Researcher: The target is a DUF4760 domain-containing protein from Acinetobacter: MASEEIIWLGVSLGTWIQSASVVVAACALFFNALQVRAVKTQNIQNEKKARQRATIDLALHERIDTKFIECRKKFAELRDQDRLTALACEKDNKLDNDAIMGFLNHYEFLACGIFEEAIDGELYKRMMKTSVIRDFDSLKPYIMEIRNQRKNQNIYCEIEKLVDQWR

The starting nanobody is: EVQLVESGGGVVQPGGSLRLSCAASGFTFEYSVMSWVRQAPGKGPEWVSRILGRSSITYYADSVKGRFTISRDNSKNTLYLQMNSLRPEDTALYYCARWSDSLDRYESSSQGTLVTVSS

Computed backbone of the complex, before any changes:
Amino acid sequence: MASEEIIWLGVSLGTWIQSASVVVAACALFFNALQVRAVKTQNIQNEKKARQRATIDLALHERIDTKFIECRKKFAELRDQDRLTALACEKDNKLDNDAIMGFLNHYEFLACGIFEEAIDGELYKRMMKTSVIRDFDSLKPYIMEIRNQRKNQNIYCEIEKLVDQWR
Amino acid sequence: EVQLVESGGGVVQPGGSLRLSCAASGFTFEYSVMSWVRQAPGKGPEWVSRILGRSSITYYADSVKGRFTISRDNSKNTLYLQMNSLRPEDTALYYCARWSDSLDRYESSSQGTLVTVSS
């Protein structure tokens, strides 16, 4: 009759099995934590690369999108003719006002994208800081007139905040 | 070349009136944003009034509201400033100026016209 408990080094076999199970579980938790950390690091890098790609794609879009190029051309034409600020009062000139508002909407969406970290702000700034500030400064009197007419001081405030930070 | 020539200044007693004129050439006047700016002796320039293009929307400094009226005659390329209820502190050299979107500043090309309010 051999129903005695197996004892090795003063400890029962049941105790050894429990201890081994705890060690295996601890090792599994440790390796799982290492895997979670590795995935987190990869996700952070993936998000950074996605923002950089989105920033480059935006800069390329500004150079090749026909609609945006037309808005930029209209803006430059009206600025150089010294008609840009006065346009804010020409309600019957819907086509030109829509072009300027389209150009401004682009910058407002850009600013929001930078503040929400969908766009790499430092990368875009490195490429475009000077032109963005110059364009905004030219547009500021037009913006101010639109704000006065609509009694809303928040119109295009995101691009204004971005430009103020970049000065 | 942008040219602005002011006229109509002079000496007037307190409570009097003057009408300044600014003859403009070298740009499309009716689409321009125009302002009057004044400079008192020993002081920096002070913005007085602004009138926008064809809609003739007007703005005034608080110091002149209710006393001064800016207007324009686009057929004559002329900007006006009607100054009523003049006070000694209105004594200054008055300039007209055109806003330049391309230069991002006001331009004035003239000596201005002197307004003196004294008894």

Modeller: All the structures and binding outcomes we discuss are computed, and none is measured.

Researcher: Numbering sequentially along each chain, how does the binder mutation tyrosine 31 to valine rate: helpful, harmful or neutral?

Modeller: Very harmful, by prediction. Tyr31 rests against the target's Arg83, which the shorter valine may not reach. The variant has no reliable bound structure, so the starting design remains our reference, the best so far.

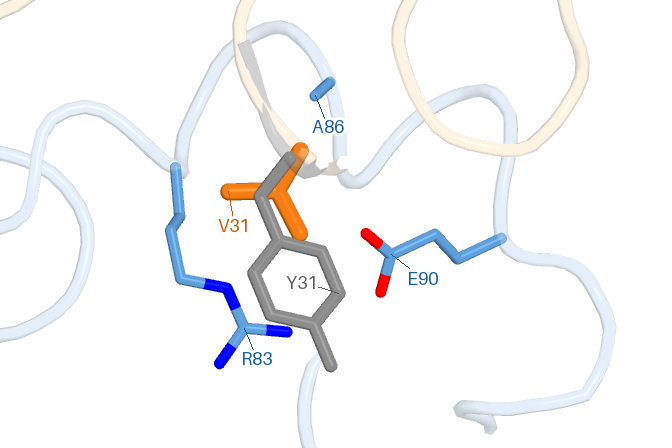
Tyrosine 31 (gray) to valine (orange), with target residues Arg83, Ala86 and Glu90 in blue. Dashes in these pictures mark polar contacts in a single prediction; a bond that most other predictions lack is treated as absent in the text.

Researcher: Does tyrosine 59 to phenylalanine, together with aspartate 101 to isoleucine, compromise binding?

Modeller: Yes, predicted binding suffers badly. Tyr59 touches and hydrogen-bonds to the target's Glu145. Asp101 hydrogen-bonds to target Thr85 and to the backbone of Leu84 and Thr85. Both mutations remove polar groups, but this step cannot apportion the blame, and the new contacts are uncertain.

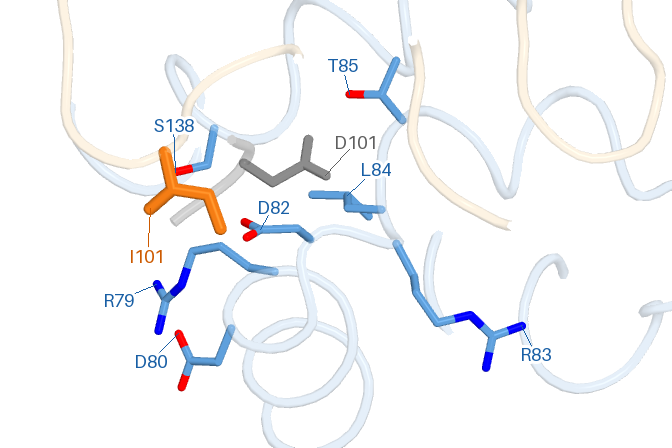
Aspartate 101 to isoleucine, with target residues including Asp82, Leu84 and Thr85.

Researcher: Does a variant with just aspartate 101 to tyrosine retain less affinity than the reference?

Modeller: Yes, it is predicted to retain far less. Asp101 nestles against the target's Arg79, Asp82 and Leu84. A small carboxylate suits backbone NH groups, apparently enough to outweigh the like charge of Asp82. The variant cannot be placed with confidence, but a bulky ring probably fits poorly here.

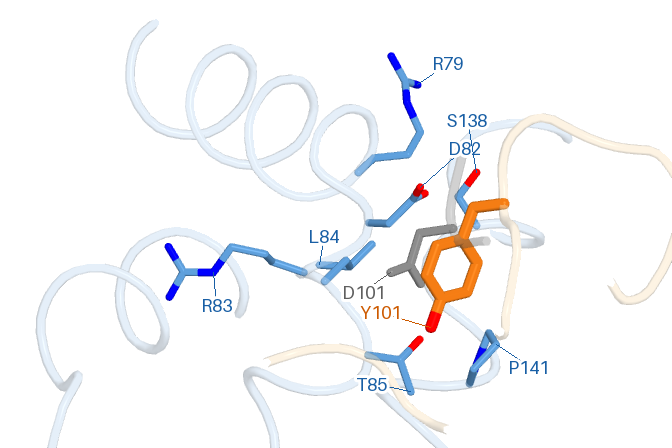
Aspartate 101 to tyrosine, with target residues including Arg79, Asp82, Leu84 and Thr85.

Researcher: Would tyrosine 59 to asparagine bind better or worse?

Modeller: Worse than the reference, as modelled. Asparagine can form hydrogen bonds, but it probably lacks the reach and surface that tyrosine offers the target's Glu145. Its own position is unresolved.

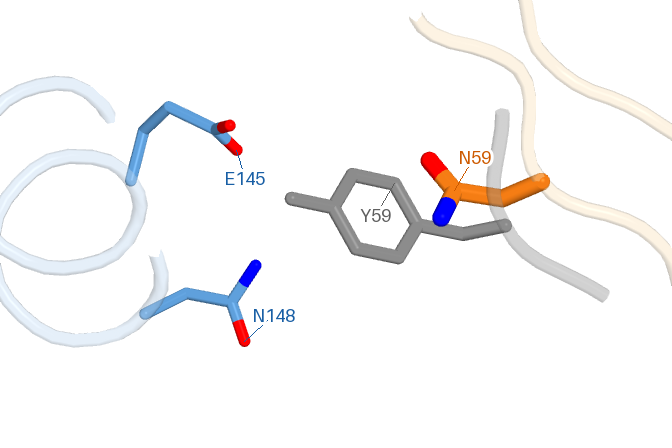
Tyrosine 59 to asparagine, with target Glu145 and Asn148.

Researcher: Rate serine 102 to threonine: does it help, hurt or change nothing?

Modeller: It is predicted to hurt greatly. Ser102 hydrogen-bonds backbone to backbone with the target's Arg79, and uses both backbone and side chain to bond to Asp82. Threonine keeps the hydroxyl, so its extra methyl may crowd this arrangement, though there is no dependable structure to confirm that.

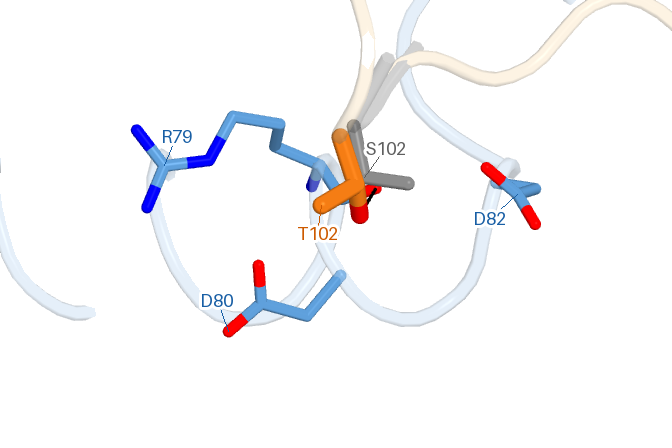
Serine 102 to threonine, with target Arg79, Asp80 and Asp82.

Researcher: Does tyrosine 59 to methionine compromise binding?

Modeller: Yes, severely in the prediction, which settles on no clear complex. Methionine offers hydrophobic length without a hydroxyl for the target's Glu145. Taken with asparagine, this suggests the position needs both reach and a hydrogen-bond donor.

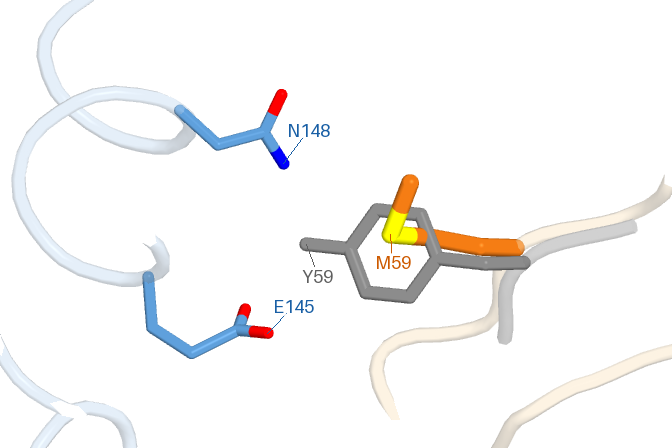
Tyrosine 59 to methionine, with target Glu145 and Asn148.

Researcher: Does tyrosine 31 to phenylalanine retain less affinity?

Modeller: No, predicted affinity is about the same. Phenylalanine lies against the target's Arg83 as tyrosine does. Given the valine result, the ring seems to matter and the hydroxyl seems dispensable. The reference keeps Tyr31.

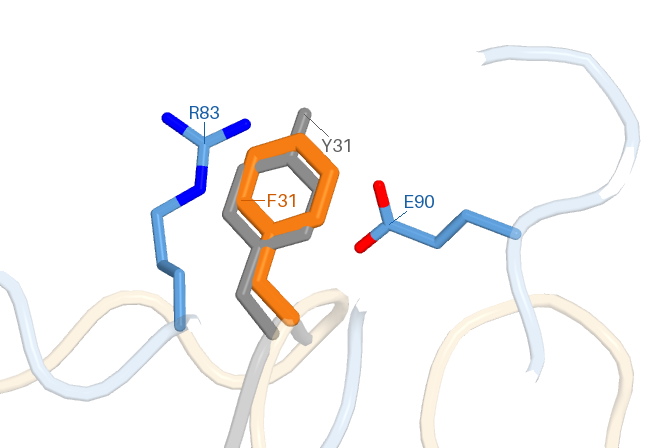
Tyrosine 31 to phenylalanine, with target Arg83 and Glu90.

Researcher: Would leucine 52 to tyrosine bind better or worse?

Modeller: Better, by prediction, and it becomes the reference. Leucine touches the target's Cys89 and Glu145. Tyrosine keeps those contacts, extends to Thr85 and Ala86, and hydrogen-bonds to Glu145, so its ring probably fills this helical surface more fully. Elsewhere, binder Trp99 now leans on target Thr85, and binder Asp101 gains a hydrogen bond to the backbone of target Arg83.

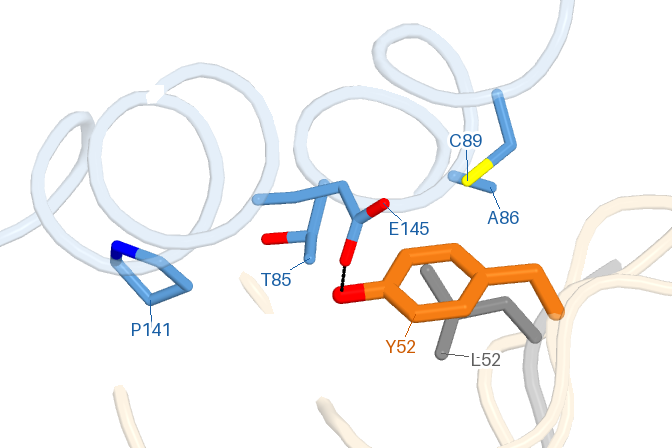
Leucine 52 to tyrosine, with target Thr85, Ala86, Cys89, Pro141 and Glu145.

Researcher: Is aspartate 104 to proline helpful, harmful or neutral?

Modeller: Very harmful to computed binding. Asp104 sits near the target's Asp137, so removing its charge should ease repulsion. However, proline also restricts the backbone and removes its NH, which may distort the loop carrying the binder's Asp101 and Ser102. The bound geometry is too uncertain to tell.

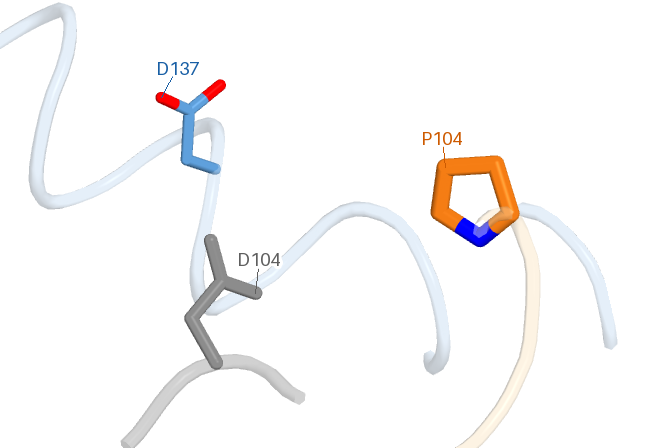
Aspartate 104 to proline, with target Asp137.

Researcher: Does tyrosine 59 to aspartate compromise binding relative to the reference?

Modeller: Yes, the predicted loss is large, and no trustworthy placement emerges. Aspartate gives up the ring and hydroxyl that meet the target's Glu145, and its negative charge probably repels that glutamate.

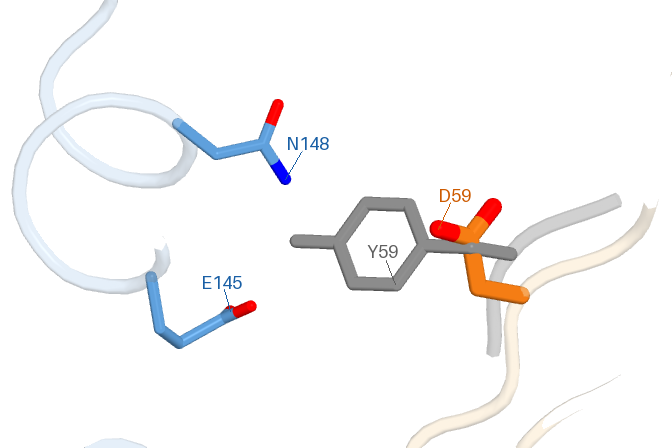
Tyrosine 59 to aspartate, with target Glu145 and Asn148.

Researcher: Does valine 33 to asparagine retain less affinity?

Modeller: Yes, far less is expected. Val33 sits against the target's Thr85 and Ala86, whose methyl groups suit a small hydrophobic neighbour. Asparagine's contacts are unknown, but burying an amide without hydrogen-bond partners would likely be costly.

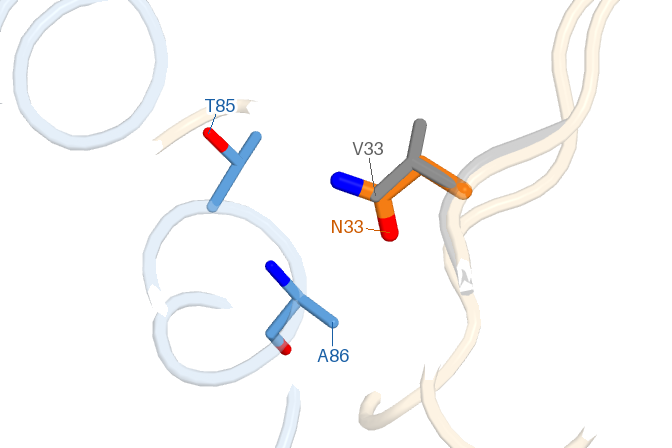
Valine 33 to asparagine, with target Thr85 and Ala86.

Researcher: Would isoleucine 57 to threonine plus tyrosine 106 to phenylalanine bind better or worse?

Modeller: Worse, as computed, so neither is kept from this step. Residue 57 touches the target's Cys89 either way, and residue 106 makes no consistent target contact in either form. Binder Tyr59 gains contact with target Asn148, while binder Arg98 loses its packing against target Asp82. These shifts don't clearly explain the decline or implicate either mutation.

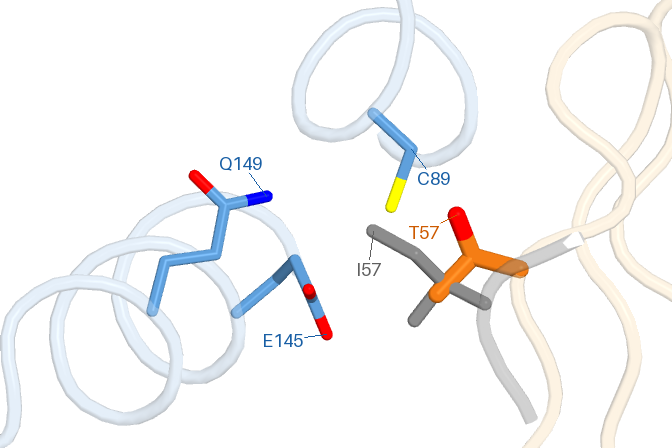
Isoleucine 57 to threonine, with target Cys89, Glu145 and Gln149.

Researcher: How does tyrosine 52 to asparagine rate: a help, a harm or neutral?

Modeller: A large harm to predicted binding. Tyr52 spans the target's Thr85, Ala86, Cys89 and Glu145. The variant finds no convincing fit, plausibly because asparagine lacks the nonpolar surface that both leucine and tyrosine supply.

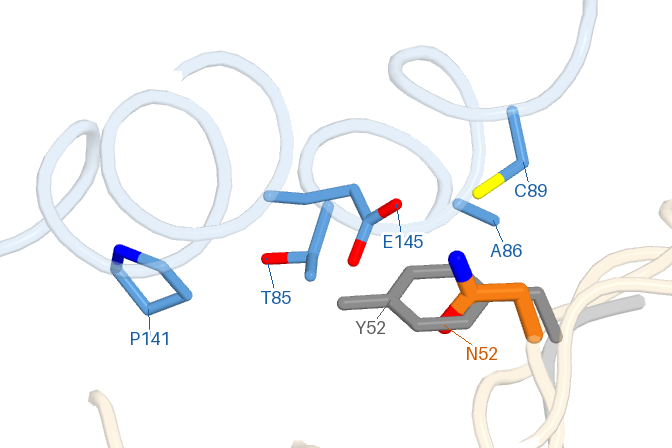
Tyrosine 52 to asparagine, with target Thr85, Ala86, Cys89, Pro141 and Glu145.

Researcher: Does isoleucine 57 to threonine with aspartate 104 to leucine compromise binding?

Modeller: No, it's a predicted improvement, and both enter the reference. Thr57 maintains contact with the target's Cys89. Leu104 removes the like charge beside target Asp137 and settles against Asp137 and Ser138, without proline's backbone constraint. That is a plausible source of the gain, but neither mutation appears alone, so the credit belongs to the pair.

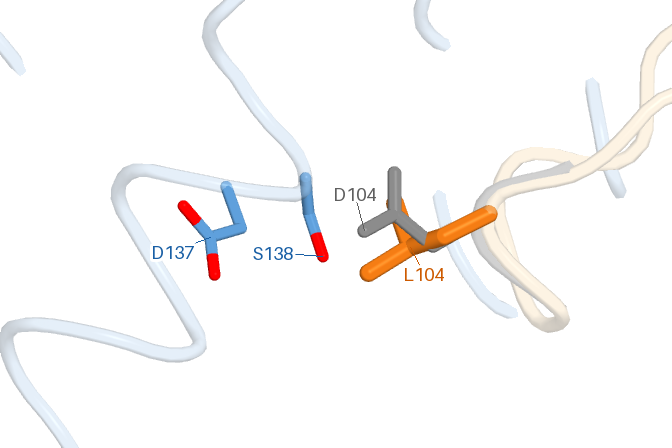
Aspartate 104 to leucine, with target Asp137 and Ser138.

Researcher: Does serine 100 to arginine retain less affinity than this reference?

Modeller: No, it is predicted to hold more, and it is carried forward. Serine hydrogen-bonds to the target's Asp82, whereas arginine lies against it and forms a salt bridge. The positive charge may also offset the closeness of binder Asp101 to that same aspartate. Asp101 additionally gains packing against target Thr85.

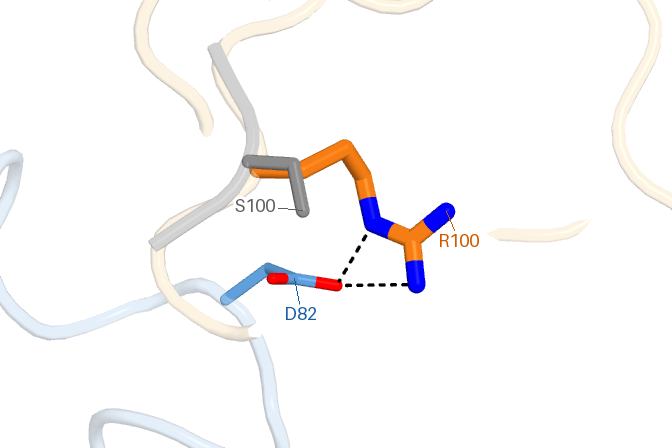
Serine 100 to arginine, with target Asp82.

Researcher: Which design ranks highest overall?

Modeller: The one combining leucine 52 to tyrosine, isoleucine 57 to threonine, serine 100 to arginine and aspartate 104 to leucine: EVQLVESGGGVVQPGGSLRLSCAASGFTFEYSVMSWVRQAPGKGPEWVSRIYGRSSTTYYADSVKGRFTISRDNSKNTLYLQMNSLRPEDTALYYCARWRDSLLRYESSSQGTLVTVSS

Its predicted binding is far better than the start's, and its interface is modelled with confidence. In this complex, Tyr52 keeps its packing but shows no hydrogen bond to target Glu145, and Leu104 touches only target Asp137.

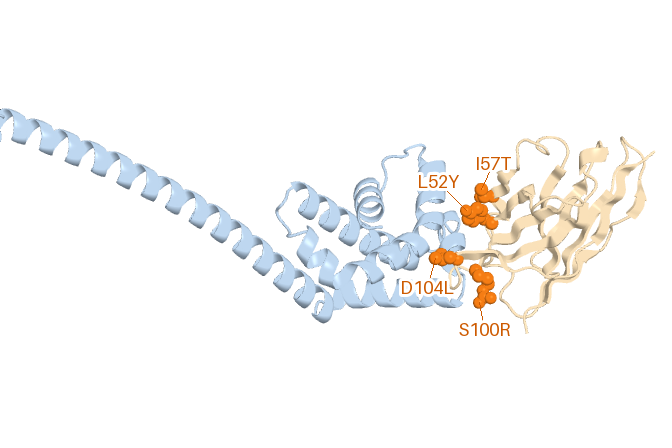
The whole final complex, with the target pale blue, the binder pale orange and side chains that differ from the start as orange spheres.

Researcher: What does this target want from a binder?

Modeller: The predictions favor a closely fitted binder loop against the target's Arg79 to Thr85. Binder Arg98 and Arg100 pair with target Asp82, the small side chains of binder Asp101 and Ser102 supply hydrogen bonds, and binder Trp99 covers target Thr85 and Pro141.

Around that loop, they favor an aromatic ring at 31 for target Arg83, a small hydrophobic residue at 33 for Thr85 and Ala86, and tyrosines at 52 and 59 beside Glu145. Binder Arg54 forms a salt bridge with target Asp92, though no step tests it. Leucine at 104, facing target Asp137, is favored in combination with threonine at 57.

They disfavor valine at 31, asparagine at 33 or 52, giving up the ring at 59, added bulk at 101 or 102, and proline at 104.